Client: How does a binder grip a surface where greasy side chains lie among charges of both signs and exposed backbone? That is the problem at this site on UPF0102 protein EOO10_12985, from a Chitinophagaceae bacterium.

The target is: MPSHLEIGKAGERLAEVYLVEKGFTILHRNWRCGHEEIDLIATKEEMLHFVEVKYRSSNVYGHPEEAVTRKKIKTLLRAVDQFLYQHPHYCDFRMDVLSITEKENKETDYFFIEDVTL

The starting minibinder is: NVEKILDEVIEFAEKLRDIALEDPDFNLEDYEDDFEEYIKKLPPDFRDKIRKRLKRLIEKIKKKGKVEPEQTSDAIQSFIIYLRNLRRKAAAQ

Predicted structure:
Amino acid sequence: MPSHLEIGKAGERLAEVYLVEKGFTILHRNWRCGHEEIDLIATKEEMLHFVEVKYRSSNVYGHPEEAVTRKKIKTLLRAVDQFLYQHPHYCDFRMDVLSITEKENKETDYFFIEDVTL
Amino acid sequence: NVEKILDEVIEFAEKLRDIALEDPDFNLEDYEDDFEEYIKKLPPDFRDKIRKRLKRLIEKIKKKGKVEPEQTSDAIQSFIIYLRNLRRKAAAQ
């Protein structure tokens, strides 16, 4: 069985493939600035997307599209603000969640929730 | 002066973010005309972008129905970040 670290990287690779197949271009992976981090930063149709990746290896209690916690939303907003400070040519953005569930039968479910700030 | 106007819009939005957190009956749409008084003085490119972005936010809140004060406050924060980005672009000419 892969370690927790290896599972996290597998989830991010699955997320990249999914987003590329949906027409996104990946700009950054595991972007960090100080204590801020963003799992994936991508673009599609001139829109910048900050994507939080949630990966689960089983369909345990809880919805795949379960709401991102308010604390996580505030953390992401700070990270987004830092990224835009460093890359001022972008105009607008969305914060998204991509939930990936890899079932015991090796099927993979994807739930992409755009614009989660409401 | 574009920078100054954007600073004023940001400050106004920051006040509304704080009010929204404390008042469950807060309605961002009630302040749309106030935002318009600020942004009408901006060049069309900045003005039209802010107007469109604000309308999109107001419509999302209306479609959501029941929204907790913290959700409204976080949504306004995302708008503030958008305004800060425009402010930085204005400073770069």
């Amino acid at each position: 069985m892969p370690s927790h670290l290896e599972i996290g990287k597998a989830g991010e690779r699955l997320a990249e493939v999914y987003l590329v197949e949906k027409g996104f271009t990946i700009l950054h992976r595991n972007w960090r600035c100080g204590h801020e981090e963003i799992d994936l930063i991508a673009t599609k149709e001139e829109m910048l997307h900050f994507v939080e990746v949630k990966y689960r290896s089983s369909n345990v209690y809880g919805h795949p599209e379960e709401a991102v916690t308010r604390k996580k939303i505030k953390t992401l907003l700070r990270a987004v603000d830092q990224f835009l400070y460093q890359h001022p040519h972008y105009c607008d953005f969305r914060m998204d969640v991509l939930s990936i569930t890899e079932k015991e039968n090796k099927e993979t479910d994807y739930f992409f929730i755009e614009d989660v700030t409401l | 002066n574009v920078e100054k106007i954007l600073d004023e819009v940001i400050e106004f939005a920051e006040k509304l973010r704080d009010i929204a957190l404390e008042d469950p009956d807060f309605n961002l749409e009630d302040y749309e005309d106030d935002f318009e008084e600020y942004i009408k003085k901006l060049p069309p490119d900045f003005r039209d972008k802010i107007r469109k972005r604000l309308k999109r936010l107001i419509e999302k809140i209306k479609k959501k129905g029941k929204v907790e004060p913290e959700q409204t406050s976080d949504a306004i924060q995302s708008f503030i970040i958008y305004l800060r980005n425009l402010r930085r672009k204005a400073a770069a000419q």

Consultant: It has to cover nonpolar surface while offering partners to polar groups that lose their water. This binder approaches with helices 3 and 4. All structures and outcomes here are computed predictions, with no laboratory measurement behind them.

Client: The first candidate combines A75F and Y82M in helix 4. Binder A75 rests against target L118, and Y82 against target C91 and D92. What happens?

Consultant: Predicted affinity is far lower. F75 meets target T117 instead, M82 only grazes its neighbors, and binder K60 loses its bonds to target D115. Crowding at 75 or losing the ring at 82 could be responsible.

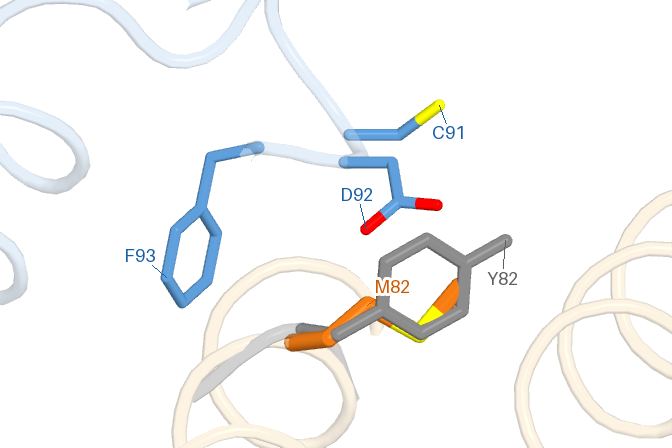
Binder Y82M beside target C91, D92 and F93, with the old side chain gray, the new one orange and target residues blue. Throughout, dashed lines are the polar contacts of just the one model drawn; the discussion ignores those that don't recur across predictions.

Client: What about Y82F with K89R? Binder K89 only skims the target loop from P88 to C91.

Consultant: The pair is predicted to be advantageous and becomes the running best. F82 keeps the contacts with target C91 and D92, and R89 still skims the loop. Shedding a hydroxyl may make the ring easier to bury, but the contacts don't explain the gain, and neither mutation can be credited alone.

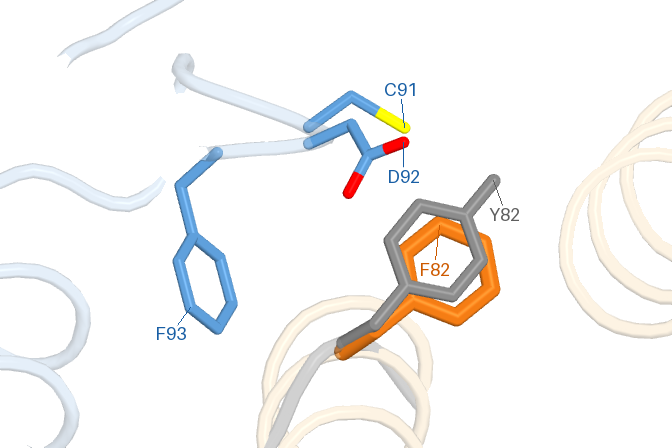
Binder Y82F with target C91, D92 and F93.

Client: Binder D74, in helix 4, forms salt bridges with target R70 and K74 and touches I73. How does D74A fare?

Consultant: It comes out behind in the prediction. Alanine hardly reaches target I73 and L77, and binder E70 also loses its bridge to target K74. This basic patch probably needs the negative charge.

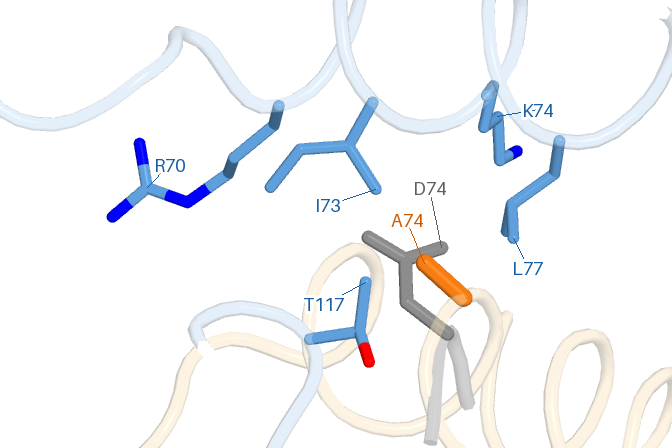
Binder D74A among target R70, I73, K74 and L77.

Client: Further along that helix, N85 hydrogen-bonds to the backbone of target Y90. What does N85Q do?

Consultant: Predicted affinity increases, so Q85 joins F82 and R89 in the running best. Glutamine bonds to the backbone of target L84, H87 and Y90 and nestles against L84, Y90 and C91. Its extra methylene plausibly carries the amide deeper into the turn where the target helix ends.

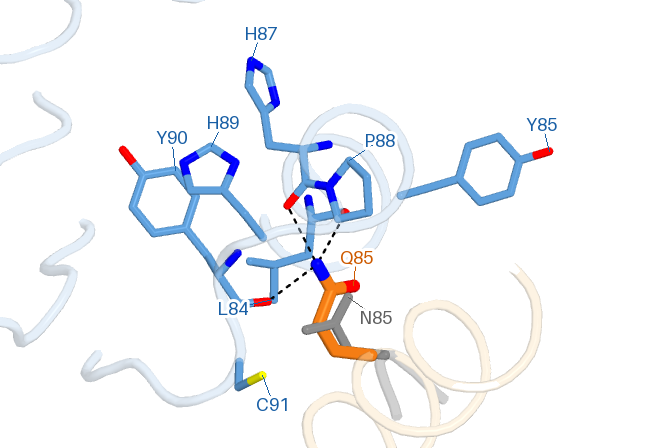
Binder N85Q near target L84, H87, Y90 and C91.

Client: Suppose Q85N reverses that, alongside R56E. Binder R56, in helix 3, pairs with target D92 and bonds to the F93 backbone, but sits near positive R94.

Consultant: The combination is predicted to be tolerated, leaving the running best unchanged. N85 retains only the bond to target Y90, and E56 faces the like charge of target D92. Relief from R94 repulsion might offset these losses, but the contacts don't settle it.

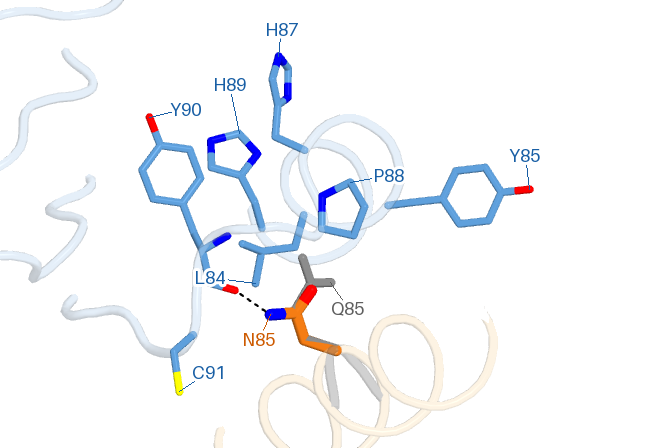
Binder Q85N near target L84, H87, Y90 and C91.

Client: And I61M with R84M? Binder I61, in helix 3, touches target L118, while R84, in helix 4, bridges to target D81.

Consultant: Predicted affinity is about level, and neither is kept. M61 still touches L118, while M84 scarcely meets D81. That bridge seems dispensable, perhaps because binder R88 also pairs with D81.

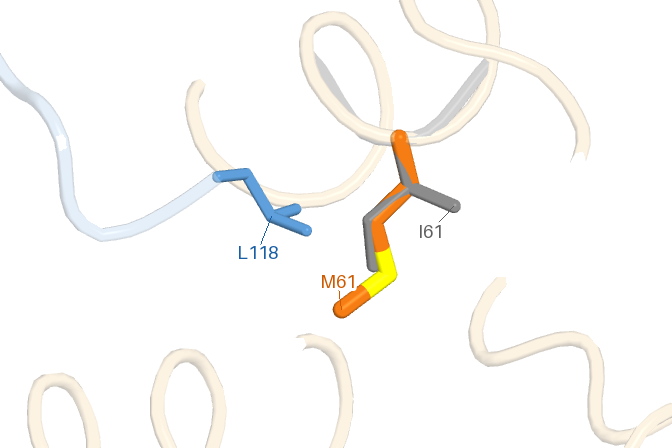
Binder I61M beside target L118.

Client: What about N1S, at the binder's amino terminus, where asparagine has no lasting target contact?

Consultant: The prediction hardly moves, so N1 stays. Serine is likewise away from the interface.

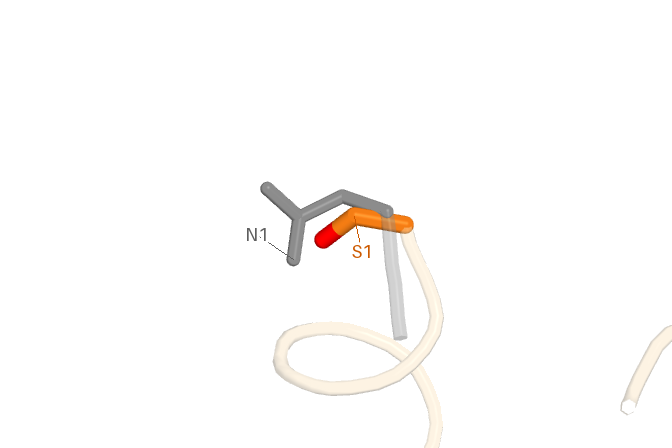
Binder N1S, with no target residue near enough to draw.

Client: How does I61M do alone, at that contact with target L118?

Consultant: It is predicted to be tolerated but isn't carried forward. Methionine preserves the contact, suggesting that either nonpolar side chain can cover this leucine.

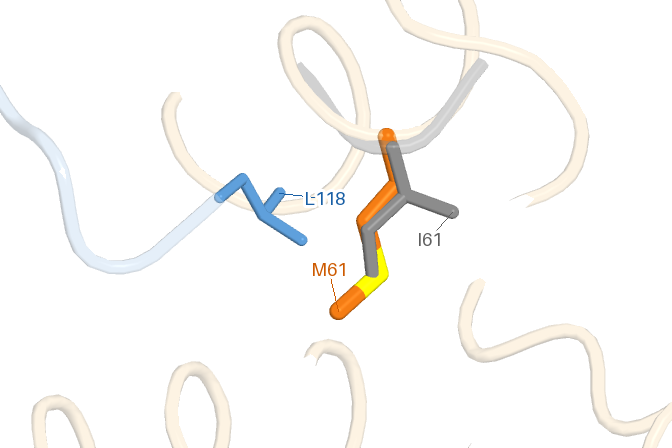
Binder I61M and target L118.

Client: In the running best, binder R89 hydrogen-bonds to the backbone of target H89. What follows from R89E?

Consultant: Predicted affinity decreases. Glutamate finds no stable partner, and binder E70 loses hold of target K74. A likely reason is that arginine can donate a hydrogen bond to a backbone carbonyl, which a carboxylate cannot.

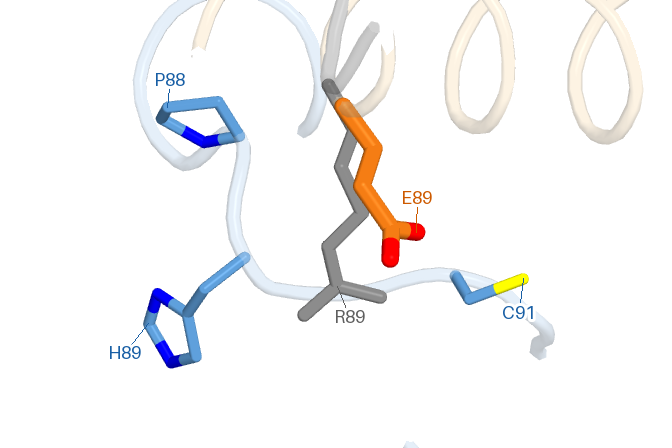
Binder R89E by target P88, H89 and C91.

Client: Binder I80 lies in helix 4 without persistently touching the target. Does I80V matter?

Consultant: Predicted affinity is essentially unchanged, and I80 stays. Valine also makes no regular contact, so the missing carbon presumably costs little.

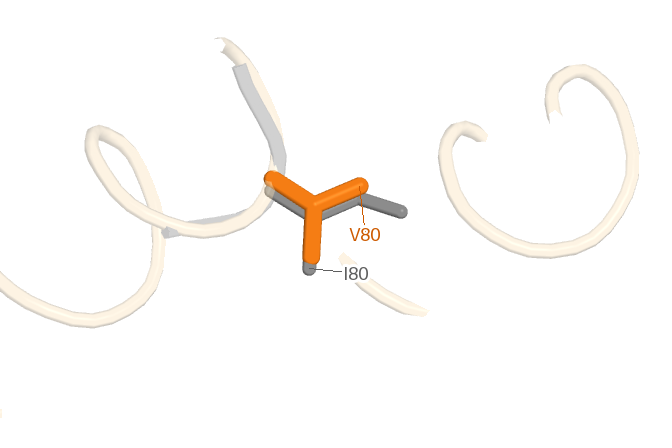
Binder I80V, with no target residue within drawing range.

Client: What about F82E, replacing the ring that lies against target C91 and D92?

Consultant: That is predicted to be damaging. E82 reaches target F93 but puts a negative charge near D92, and binder R56 and K60 lose their bonds to the target backbone. Repulsion and lost ring packing probably both contribute.

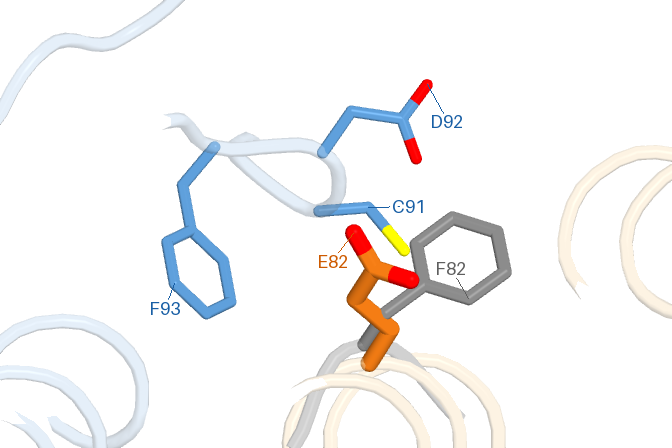
Binder F82E with target C91, D92 and F93.

Client: Binder I81, in helix 4, sits against target L77, D81 and F93. How does I81Q compare?

Consultant: It comes out far behind in the prediction. Glutamine still touches target L77 and F93 and even bonds to the L77 backbone. That bond apparently cannot repay the cost of stripping water from an amide in a largely hydrophobic patch.

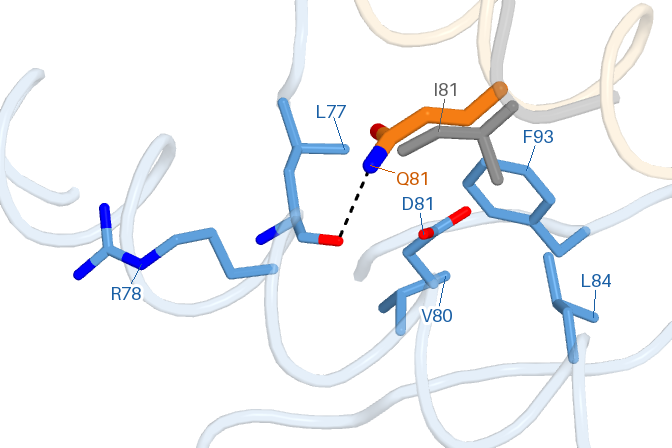
Binder I81Q among target L77, V80, D81, L84 and F93.

Client: Another candidate pairs I81F, in that same patch, with K64T. Binder K64, in helix 3, touches target L118 and bonds to its backbone.

Consultant: Predicted affinity decreases sharply. F81 keeps isoleucine's neighbors, while T64 touches target L118 without the hydrogen bond and binder I61 loses that leucine. The ring may be too bulky, though its effect can't be separated from that of K64T.

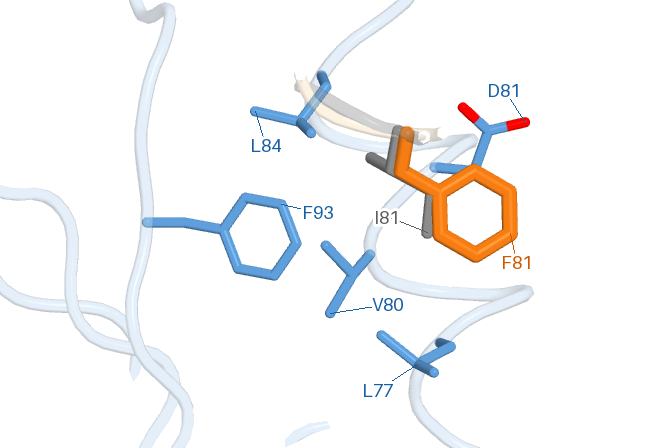
Binder I81F against target L77, D81 and F93.

Client: And I81K with Q71E? Binder Q71, early in helix 4, touches target R70 and bonds to the L118 backbone.

Consultant: Together they are predicted to be severely damaging. K81 gains a salt bridge to target D81 but leaves L77 and F93, and E71 keeps only glancing contact. A bridge seems a poor trade for hydrophobic packing, although Q71E may share the blame.

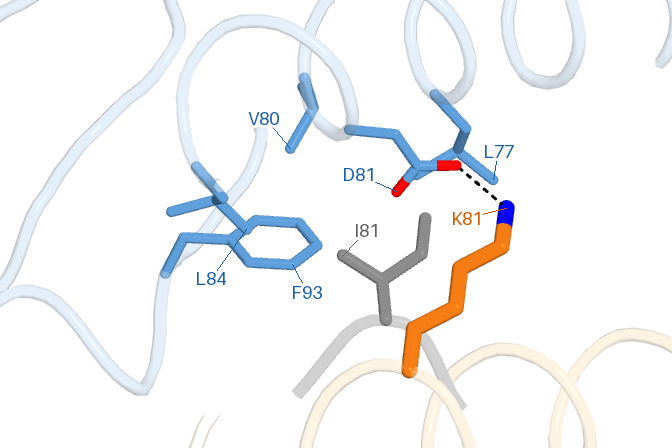
Binder I81K near target L77, D81 and F93.

Client: What of S78V with R89L? In helix 4, S78 only brushes target L77, F93 and T117, and R89 holds the backbone of target H89.

Consultant: Predicted affinity is lower. V78 settles against the residues serine brushes, but L89 cannot make the backbone bond, and binder R56 and K64 lose theirs too. These losses may outweigh the added packing; the effect of valine alone remains unknown.

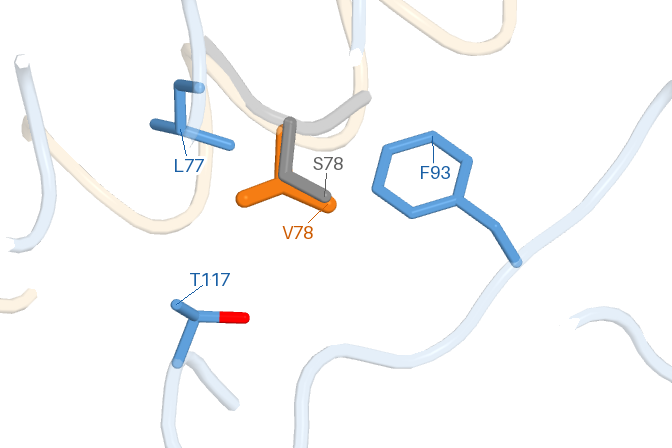
Binder S78V beside target L77, F93 and T117.

Client: Does R84K change anything at the binder's salt bridge with target D81?

Consultant: It comes out about even in the prediction, and R84 stays. Lysine makes no sustained contact, which again suggests that this bridge contributes little.

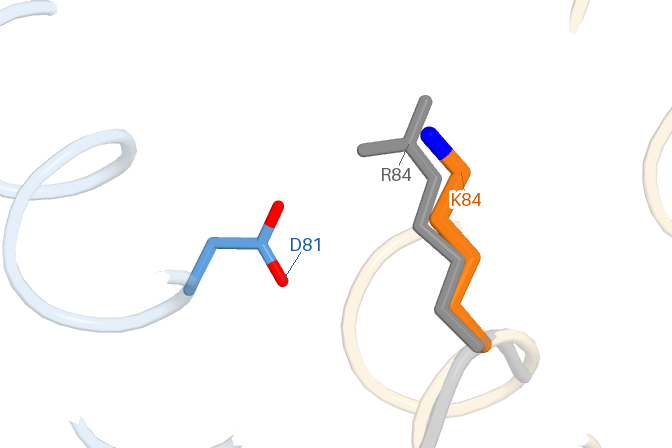
Binder R84K and target D81.

Client: How about Q85I with R88H? Binder Q85 bonds to the backbone of target L84, H87 and Y90, while R88, a turn along, pairs with target D81 and touches Y85.

Consultant: Predicted affinity is much lower. Binder I85 touches target L84 and C91, but its side chain cannot hydrogen-bond. H88 meets target Y85 and P88 without the bridge. Covering backbone groups while leaving them unpaired is a plausible cost, though either mutation could contribute.

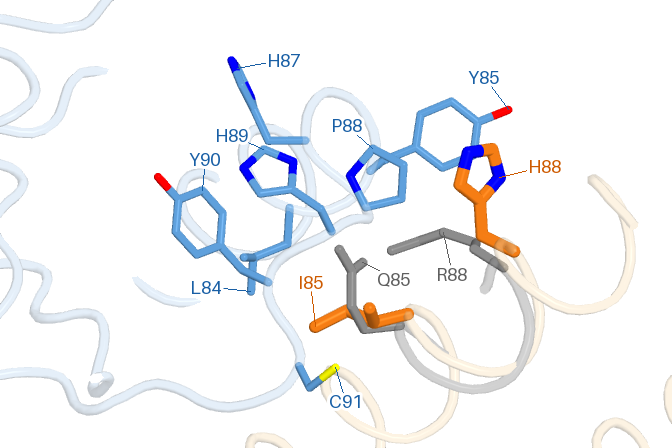
Binder Q85I and R88H along target L84 through C91.

Client: What does D74Q do where the binder's aspartate pairs with target R70 and K74?

Consultant: This candidate comes out behind in the prediction. Glutamine touches target R70 and I73 and bonds to the R70 backbone, but the salt bridges are gone. Since alanine also falls short, charge appears to matter more here than filling the space.

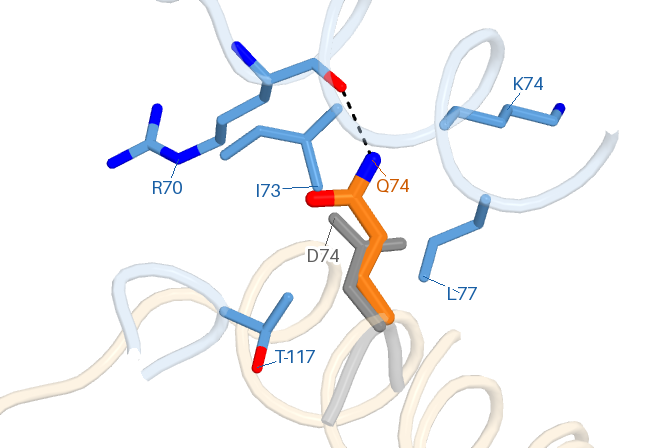
Binder D74Q among target R70, I73 and K74.

Client: Which design is best overall?

Consultant: The one carrying Y82F, N85Q and K89R. It comes out far ahead of the start in the prediction, with a confidently modelled interface.

Its sequence is: NVEKILDEVIEFAEKLRDIALEDPDFNLEDYEDDFEEYIKKLPPDFRDKIRKRLKRLIEKIKKKGKVEPEQTSDAIQSFIIFLRQLRRRAAAQ

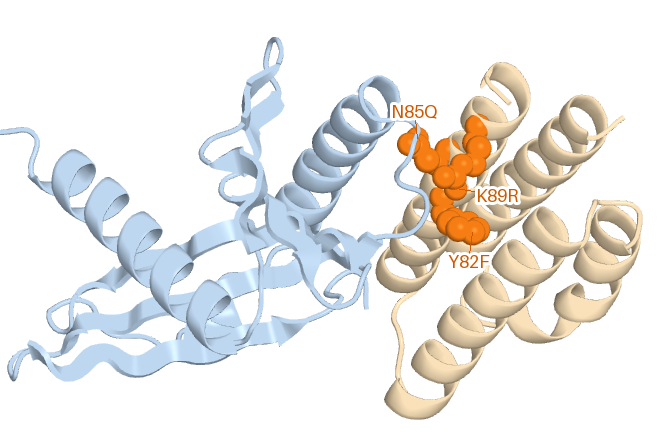
The whole final complex, with the target pale blue, the binder pale orange and side chains that differ from the start as orange spheres.

Client: So what does this target want from a binder?

Consultant: The predictions favor a nonpolar center with matched polar groups around it. On binder helix 4, that means isoleucine at 81 against target L77 and F93, phenylalanine at 82 over C91 and D92, and an acid at 74 facing R70 and K74. Glutamine at 85 and arginine at 89 supply hydrogen bonds to the target backbone. In helix 3, basic residues meet target D92 and D115, while isoleucine or methionine at 61 covers L118. Binder positions 1, 80 and 84 accept the substitutions tried.

The predictions argue against a polar side chain at binder position 81, a neutral one at 74, and acids at 82 or 89. Large rings at 75 or 81 and a nonpolar residue at 85 also look risky, though that evidence comes only from paired mutations.